The target is a MarR family DNA-binding transcriptional regulator from Sphingobacteriaceae: MIEDKIIRIRSFNRYYTSVIGLLDKQYLNSEFSLTEARIMYELNHHPDGMTAKAIIELLDLDKGYLSRMLQSFEKRKLIEKRQSAYDKRSFYLHLSQKGSAEFSKLNNASVQQLTELLASFTEKEVNELTGHMDAIRNILEKSATKKHD

The starting design is an 87-residue minibinder: GSLTHDEFVDRMLDENRHNLKKLERAHRKAKAAGTNLGPEEADAGVAEARALFDEAEAKFKAGEHVPREEVKDTHSYIMRVMVEHFL

A model of the two together, with the target as the first chain:
Amino acid sequence: MIEDKIIRIRSFNRYYTSVIGLLDKQYLNSEFSLTEARIMYELNHHPDGMTAKAIIELLDLDKGYLSRMLQSFEKRKLIEKRQSAYDKRSFYLHLSQKGSAEFSKLNNASVQQLTELLASFTEKEVNELTGHMDAIRNILEKSATKKHD
Amino acid sequence: GSLTHDEFVDRMLDENRHNLKKLERAHRKAKAAGTNLGPEEADAGVAEARALFDEAEAKFKAGEHVPREEVKDTHSYIMRVMVEHFL
């Protein structure tokens, strides 16, 4: 029955979030929350910049919450705003040089954590793990495709 | 530079407020759809998450010291309830 499948999925979610440290009190031994780190990741991977609207849509964030977080990032010299030449009322957000350095520290810590997690597995086991993760993603994306394209 | 203690707590409260609102929305949606397995545990978890947040926020607004660990623990608790009951 569907209830049994829901119980199994929730059990996996609890296990997996524990395994990857998602519920840790201090994300990667840093001052940054998971959400802040994700925003820094997105800005790092969009060197031409992102608007606040694009970030809200990508991450499903409350507008007021993002606005306050970006004000904090700006005060901390982690981001810079540049006025859009395309839309005069839009600003593109970029990581500053300091922001890029802080993100690099987070990225290195993340890679190290995953490297340690995978160190006890064989190459075959890692291939199986990533293959199953791909399969899970494929199934779940079917339900989401109407929203994004 | 680094955030002061109060700046850190204020930022964490803002994040906890955001995540708590998402949790409460997921809770209402599950109740309306009748998909809430273990509804007493879910109700209790969501209520405790709100209580922990409200307590920390009230202390902070009153000028009382709020330990960094308290807001970090609240964050972890909110996320655990979300994962266990609504994801």

The site combines target helices and loops. Helix 1 of the binder lies along target E31, S33 and E36 and reaches Y65, R68, K75 and R76, a surface of mixed charge. Binder helix 3 and the tail beyond it run from target L23 and K25 to R10, N13 and R14. All structures and binding effects described here are predicted by computation, not measured. Each candidate is made from the best design so far, the incumbent, and is compared with it. Every change is in the binder.

The first candidate combines G1->D, E84->L and L87->F, and performs about as well as the starting design in silico. Leucine 84 still rests against target R14, but the backbone hydrogen bonds from position 84 to target R10 and from 87 to target N13 disappear. Position 1 only grazes the target in either form. These bonds seem dispensable at this stage, but nothing is gained overall and the starting design stays.

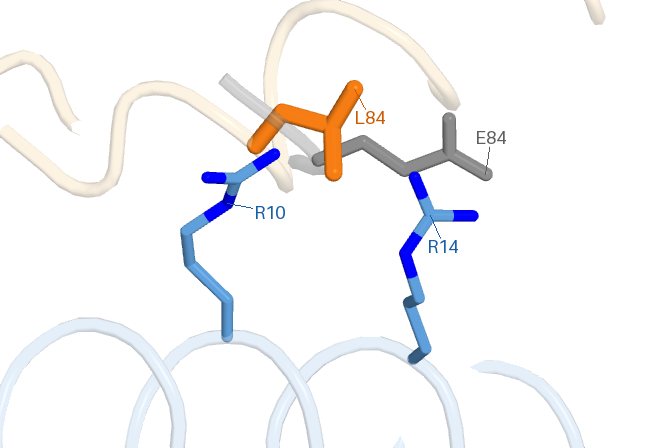
E84->L beside target R10 and R14, with the old side chain gray, the new one orange and target residues blue. In every panel, a dashed line is a polar contact in that particular model; the discussion ignores those that don't recur across predictions.

D14->W with H18->V is disfavored by the calculation. In the incumbent, binder D14 lies against target Y65 and forms a salt bridge with target R68, while binder H18 nestles among target L61, D62 and Y65. The candidate cannot be placed reliably, so its contacts are unknown. Lost charge pairing, the bulk of tryptophan or the shorter reach of valine could each contribute.

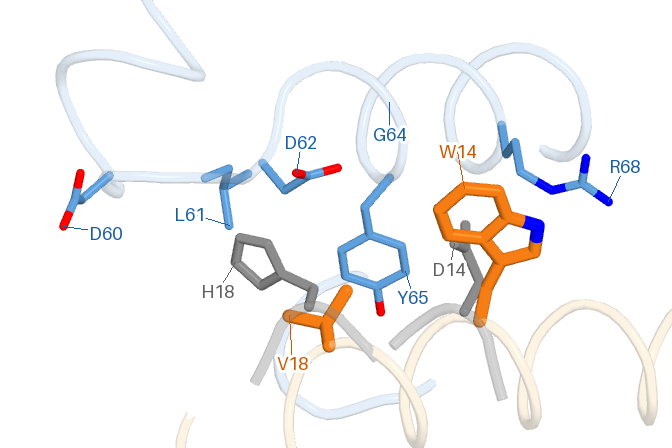
D14->W and H18->V near target L61, D62, Y65 and R68.

The combination of R11->N, E15->D and L37->A comes out roughly level and is not retained. Binder R11 gives up a salt bridge to target E36 and a hydrogen bond to the backbone of E31, but asparagine bonds to target S72 and removes a positive charge from beside target R76. The shorter acid at 15 moves its hydrogen bond from target S33 to Y65, and alanine 37 loses touch with target E3. Gains and losses plausibly cancel.

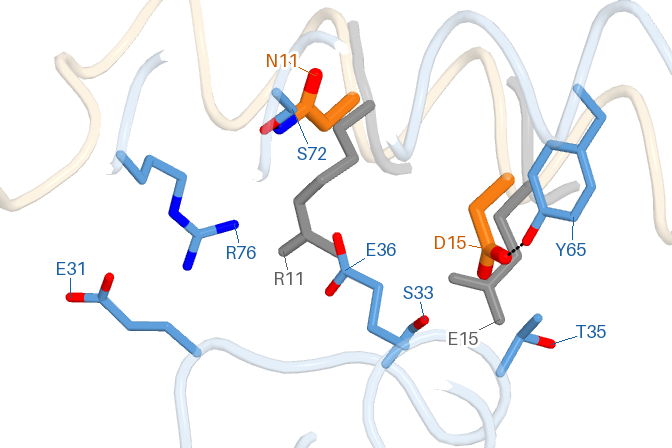
R11->N and E15->D among target E31, S33, E36, Y65, S72 and R76.

With N19->Y and K72->N, the design outperforms the incumbent in silico, and both changes are carried forward. Position 19, previously without a lasting contact, now hydrogen-bonds to target T35, presumably through tyrosine's longer reach. Removing lysine 72 ends a glancing approach to target K25 and Q26 and may ease repulsion. Elsewhere, binder E15 bonds to target Y65 and binder K22 pairs with target D60, while binder E7 loses its salt bridge to target K75. Either change could be responsible for the gain.

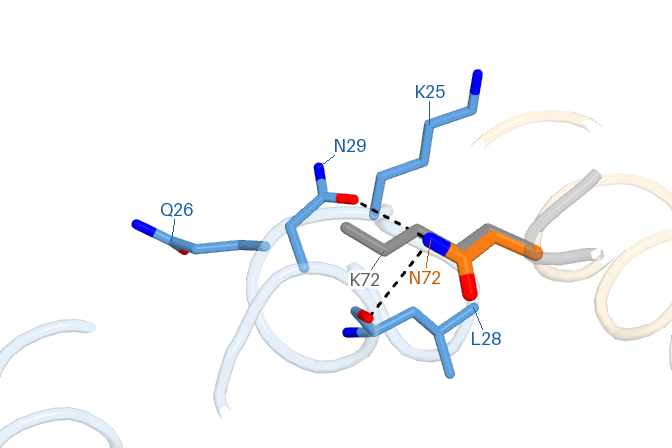
K72->N beside target K25, Q26, L28 and N29.

R11->I together with Y19->A underperforms in silico. Isoleucine touches target S72 but cannot replace arginine's salt bridge to target E36, and alanine has no hydroxyl to offer target T35. The pairing of binder K22 with target D60 also lapses, although binder E7 regains target K75. The lost polar contacts probably outweigh any relief of the repulsion from target R76.

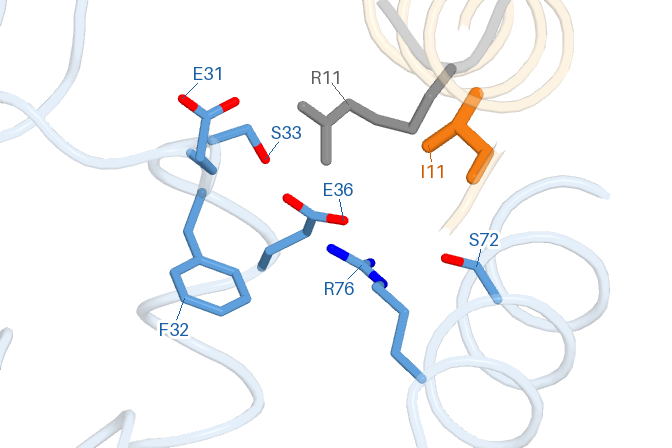
R11->I near target E31, E36, S72 and R76.

H75->F and L87->N are strongly favored by the calculation, and this candidate becomes the incumbent. Where histidine has no stable partner, phenylalanine settles against target L34, a natural match of nonpolar side chains. Leucine 87 offers only a backbone hydrogen bond to target N13, whereas asparagine bonds to N13, lies along target R10 and makes a backbone hydrogen bond there too. Binder E15 also gains a bond to the backbone of target T35. A hydrophobic anchor and a polar tail may both help.

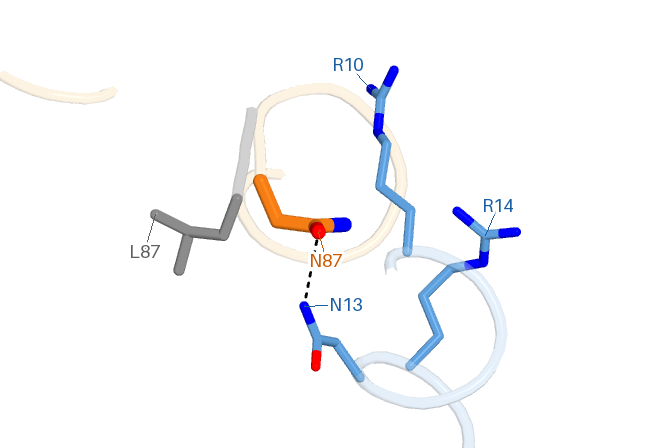
L87->N beside target R10, N13 and R14.

A candidate carrying D14->M, E15->L and N87->W underperforms by a wide margin in silico, and no trustworthy arrangement of the complex emerges. The changes remove the acid that pairs with target R68, the acid that bonds to target S33 and T35, and the amide that bonds to target N13. Hydrophobic replacements seem ill suited to these polar partners, though their separate costs are unknown.

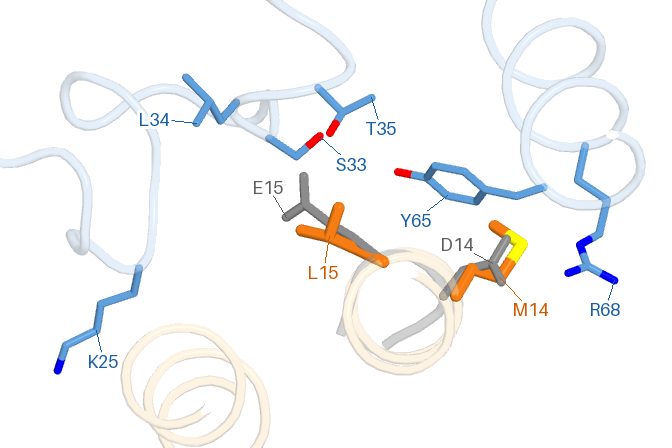
E15->L and D14->M near target S33, T35, Y65 and R68.

G1->D with the reversion F75->H is disfavored by the calculation. Aspartate 1 comes to rest on target K77, but histidine 75 loses the contact with target L34, and binder E15 loses its bond to the backbone of target T35. Since G1->D also appears in an earlier, neutral candidate, suspicion falls on the loss of phenylalanine, although this pair does not isolate it.

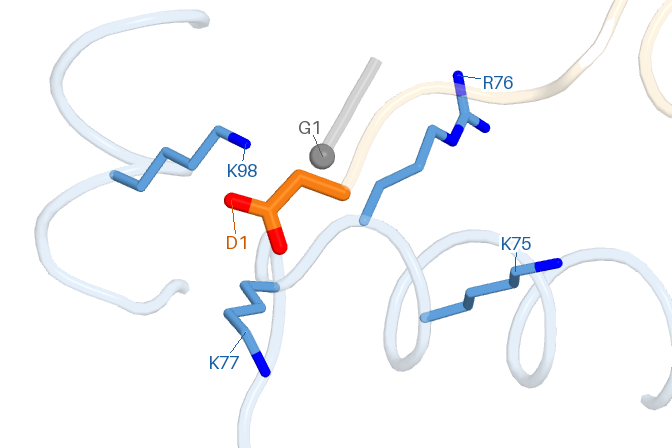
G1->D near target K75, R76, K77 and K98.

Together, L3->G, M12->I and E84->D outperform the incumbent in silico, and all are kept. Glycine 3 gives up leucine's contact with target R76, which binder R11 now leans against. Isoleucine 12 sits on target S33 as methionine does, and aspartate 84 exchanges packing against target R14 for a backbone hydrogen bond to it. Binder E15 draws against target T35 and binder R80 against target S18, while binder Y19 loses its bond to T35. The pattern suggests a modest reseating of both helices, with no single evident cause for the gain.

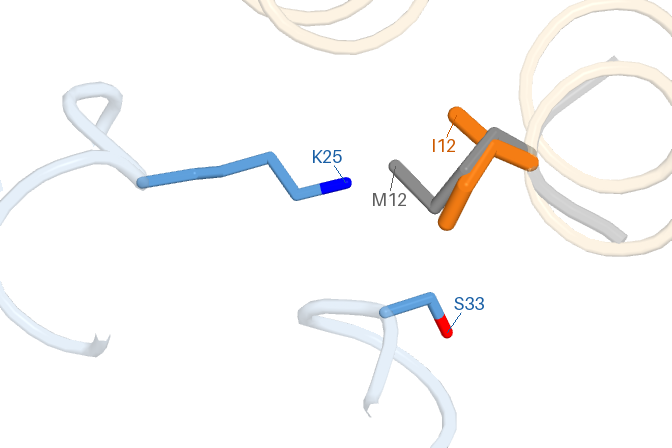
M12->I beside target K25 and S33.

The set R11->Y, I12->L and D14->E is heavily disfavored by the calculation, which finds no dependable placement for it. Tyrosine cannot reproduce arginine's salt bridge to target E36. The other changes look conservative, yet leucine alters the branching next to target S33, and glutamate lengthens the acid that pairs with target R68. Geometry may matter here as well as charge.

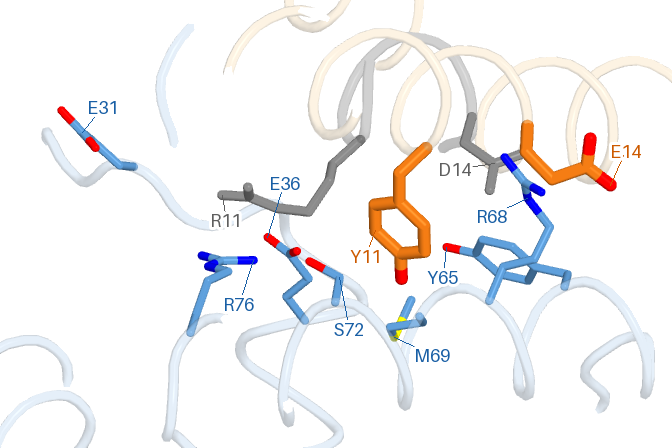
R11->Y and D14->E among target E31, E36, Y65, R68 and R76.

Combining D14->V, F75->L and M79->Q gives a design that greatly underperforms in silico. Valine still touches target Y65 and R68 but forms no salt bridge. Leucine 75 fails to hold phenylalanine's contacts with target K25 and L34, which suggests that hydrophobicity without sufficient size is not enough there. Glutamine 79 abandons methionine's contact with target L23 and merely brushes L34. A new hydrogen bond from binder R68 to the backbone of target S30 does not compensate.

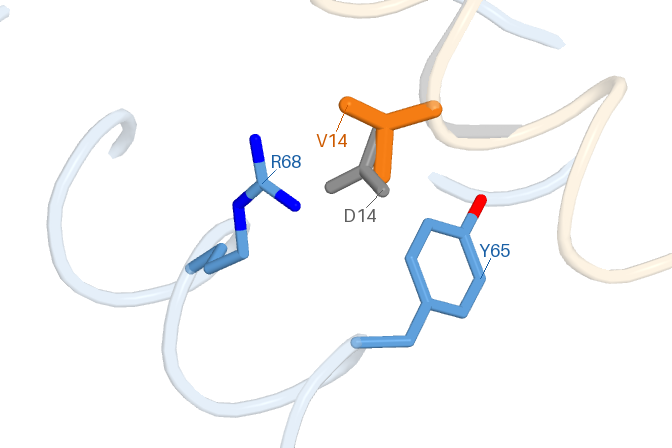
D14->V beside target Y65 and R68.

E15->V paired with S76->I is also strongly disfavored by the calculation. In the incumbent, binder E15 is a hub: it forms a salt bridge with target K25 and hydrogen-bonds to target S33 and to both side chain and backbone of T35. Valine retains only the contact with target Y65. Isoleucine 76 gains nonpolar contact with target K25 and L28 but forfeits serine's bond to the backbone of target L23. The added packing appears a poor exchange for this polar network.

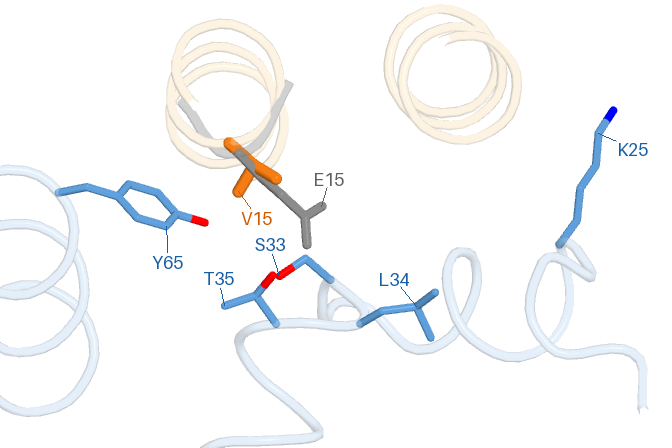
E15->V among target K25, S33, L34, T35 and Y65.

With I12->H and F75->D, the candidate underperforms markedly in silico. Histidine only skims target E31 and S33, where isoleucine sits against S33. Aspartate 75 holds neither target K25 nor L34, so a nearby lysine is evidently no guarantee of a salt bridge. Binder E15 also loses part of its hold on target T35, hinting that the nonpolar residues help position the polar ones.

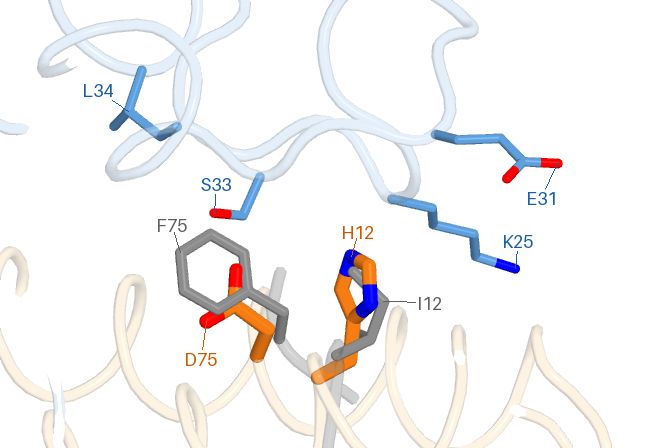
I12->H and F75->D near target K25, E31, S33 and L34.

R11->S plus R80->Y is disfavored by the calculation. Serine still hydrogen-bonds to target E36, but the salt bridge is gone, along with the bond to the backbone of target E31 and the contact with target R76. Tyrosine 80 finds no regular partner, whereas arginine lies across target S18 and L23. At both positions, arginine's long, flexible chain may supply reach that the replacements lack.

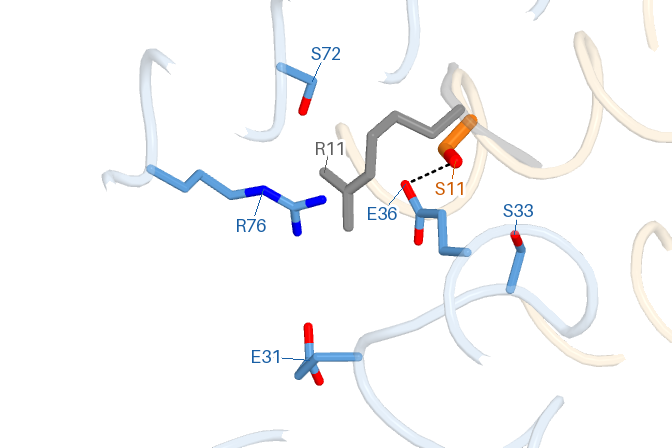
R11->S near target E31, S33, E36, S72 and R76.

The candidate with R11->L and H18->N underperforms severely in silico, and its position on the target is uncertain. Leucine has no charge to offer target E36. Asparagine preserves some of histidine's hydrogen-bonding capacity, but not the ring that fits against target L61, D62 and Y65. Either loss, or both, could unseat helix 1.

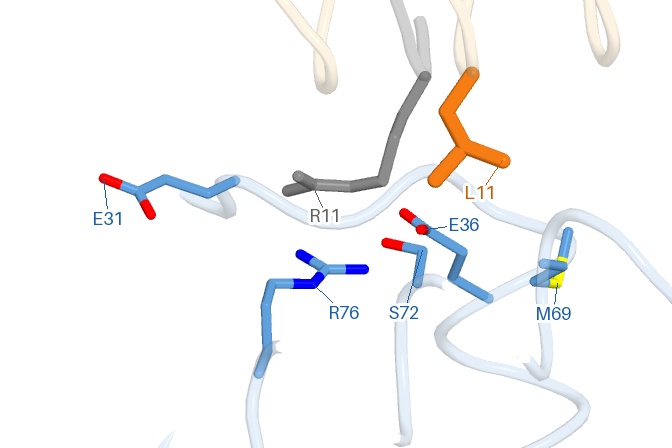
R11->L near target E31, E36, M69, S72 and R76.

I12->F, D14->N and K22->N are, as a group, sharply disfavored by the calculation. Phenylalanine maintains the contact with target S33. Asparagine 14, close to aspartate in shape, lies against target Y65 and R68 without the salt bridge, and asparagine 22 loses both the salt bridge and the backbone hydrogen bond to target D60. Because much of the packing survives, the missing charge pairs are the likeliest explanation.

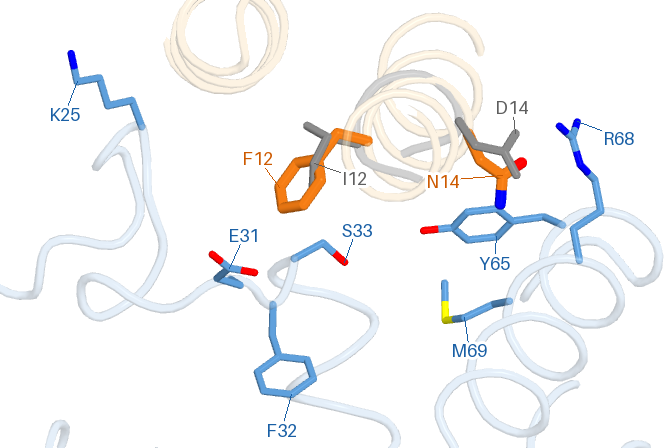
D14->N and I12->F among target E31, S33, Y65 and R68.

Introducing F8->N and N87->Y makes the design underperform substantially in silico. Phenylalanine 8 rests on target E31, which the smaller asparagine scarcely reaches. Tyrosine 87 makes only passing contact with target R10 and N13, in place of asparagine's hydrogen bonds. The disturbance seems to spread, since binder I12 parts from target S33 and binder F75 from target L34.

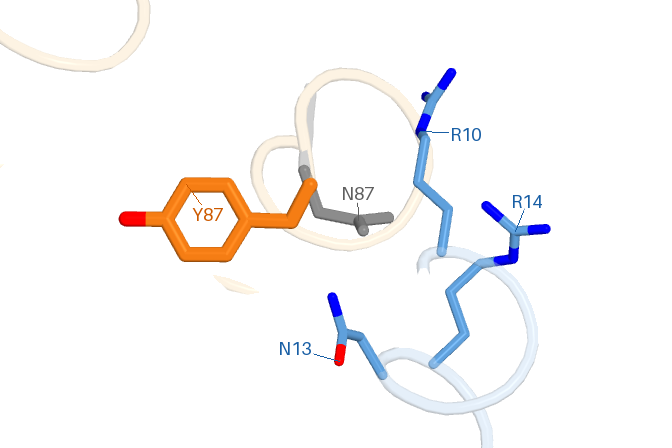
N87->Y beside target R10, N13 and R14.

The combination R11->K, E15->Y and S76->H is strongly disfavored by the calculation and yields no credible model of the complex. Lysine keeps the charge that faces target E36 but has fewer hydrogen-bond donors than arginine. Rings replace both the carboxylate that serves target K25, S33 and T35 and the small hydroxyl at the backbone of target L23. Crowding and lost hydrogen bonds are reasonable guesses at the cause.

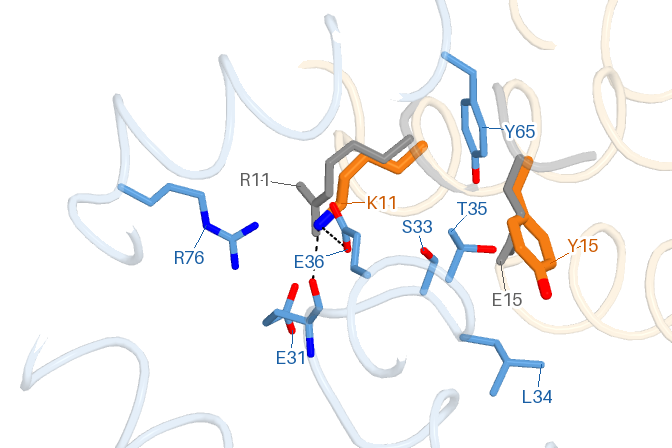
E15->Y and R11->K among target E31, S33, T35, E36, Y65 and R76.

The best design overall carries L3->G, M12->I, N19->Y, K72->N, H75->F, E84->D and L87->N. It far outperforms the starting design in silico, and its interface is predicted with confidence.

Its sequence is: GSGTHDEFVDRILDENRHYLKKLERAHRKAKAAGTNLGPEEADAGVAEARALFDEAEAKFKAGEHVPREEVNDTFSYIMRVMVDHFN

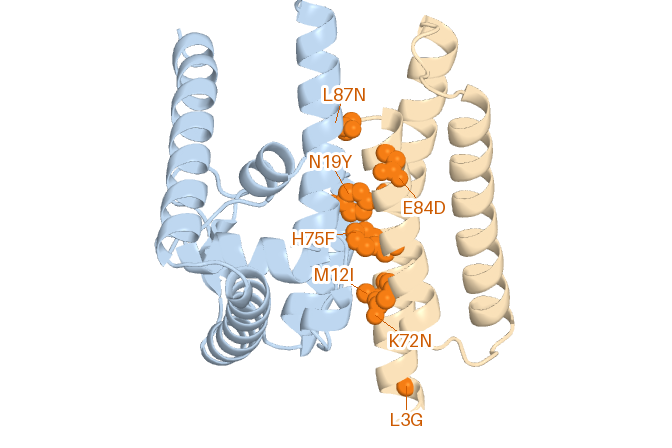
The whole final complex, with the target pale blue, the binder pale orange and the side chains that differ from the start as orange spheres.

Against this target, the predictions favor a helix 1 with well-placed charges: binder D14 opposite target R68, binder K22 opposite target D60, and binder E15 among target K25, S33 and T35. Binder R11 suits target E36, although asparagine at 11 with aspartate at 15 is tolerated in the starting background. Around these charges, binder F8 and I12 provide nonpolar surface for target E31 and S33, and binder H18 provides a ring for target L61, D62 and Y65.

On helix 3, the predictions favor an aromatic side chain at 75 for target L34 and K25, a small hydroxyl at 76 and a nonpolar chain at 79 for target L23, and a long side chain at 80 for target S18 and L23. Binder V83 and D84 meet target R14, and a compact amide at 87 suits target R10 and N13.

Since every candidate bears several changes, these preferences are inferences. What the predictions most consistently disfavor are designs that replace D14, put hydrophobic or aromatic residues at 15, give up H18 or F75, or exchange N87 for a bulky ring.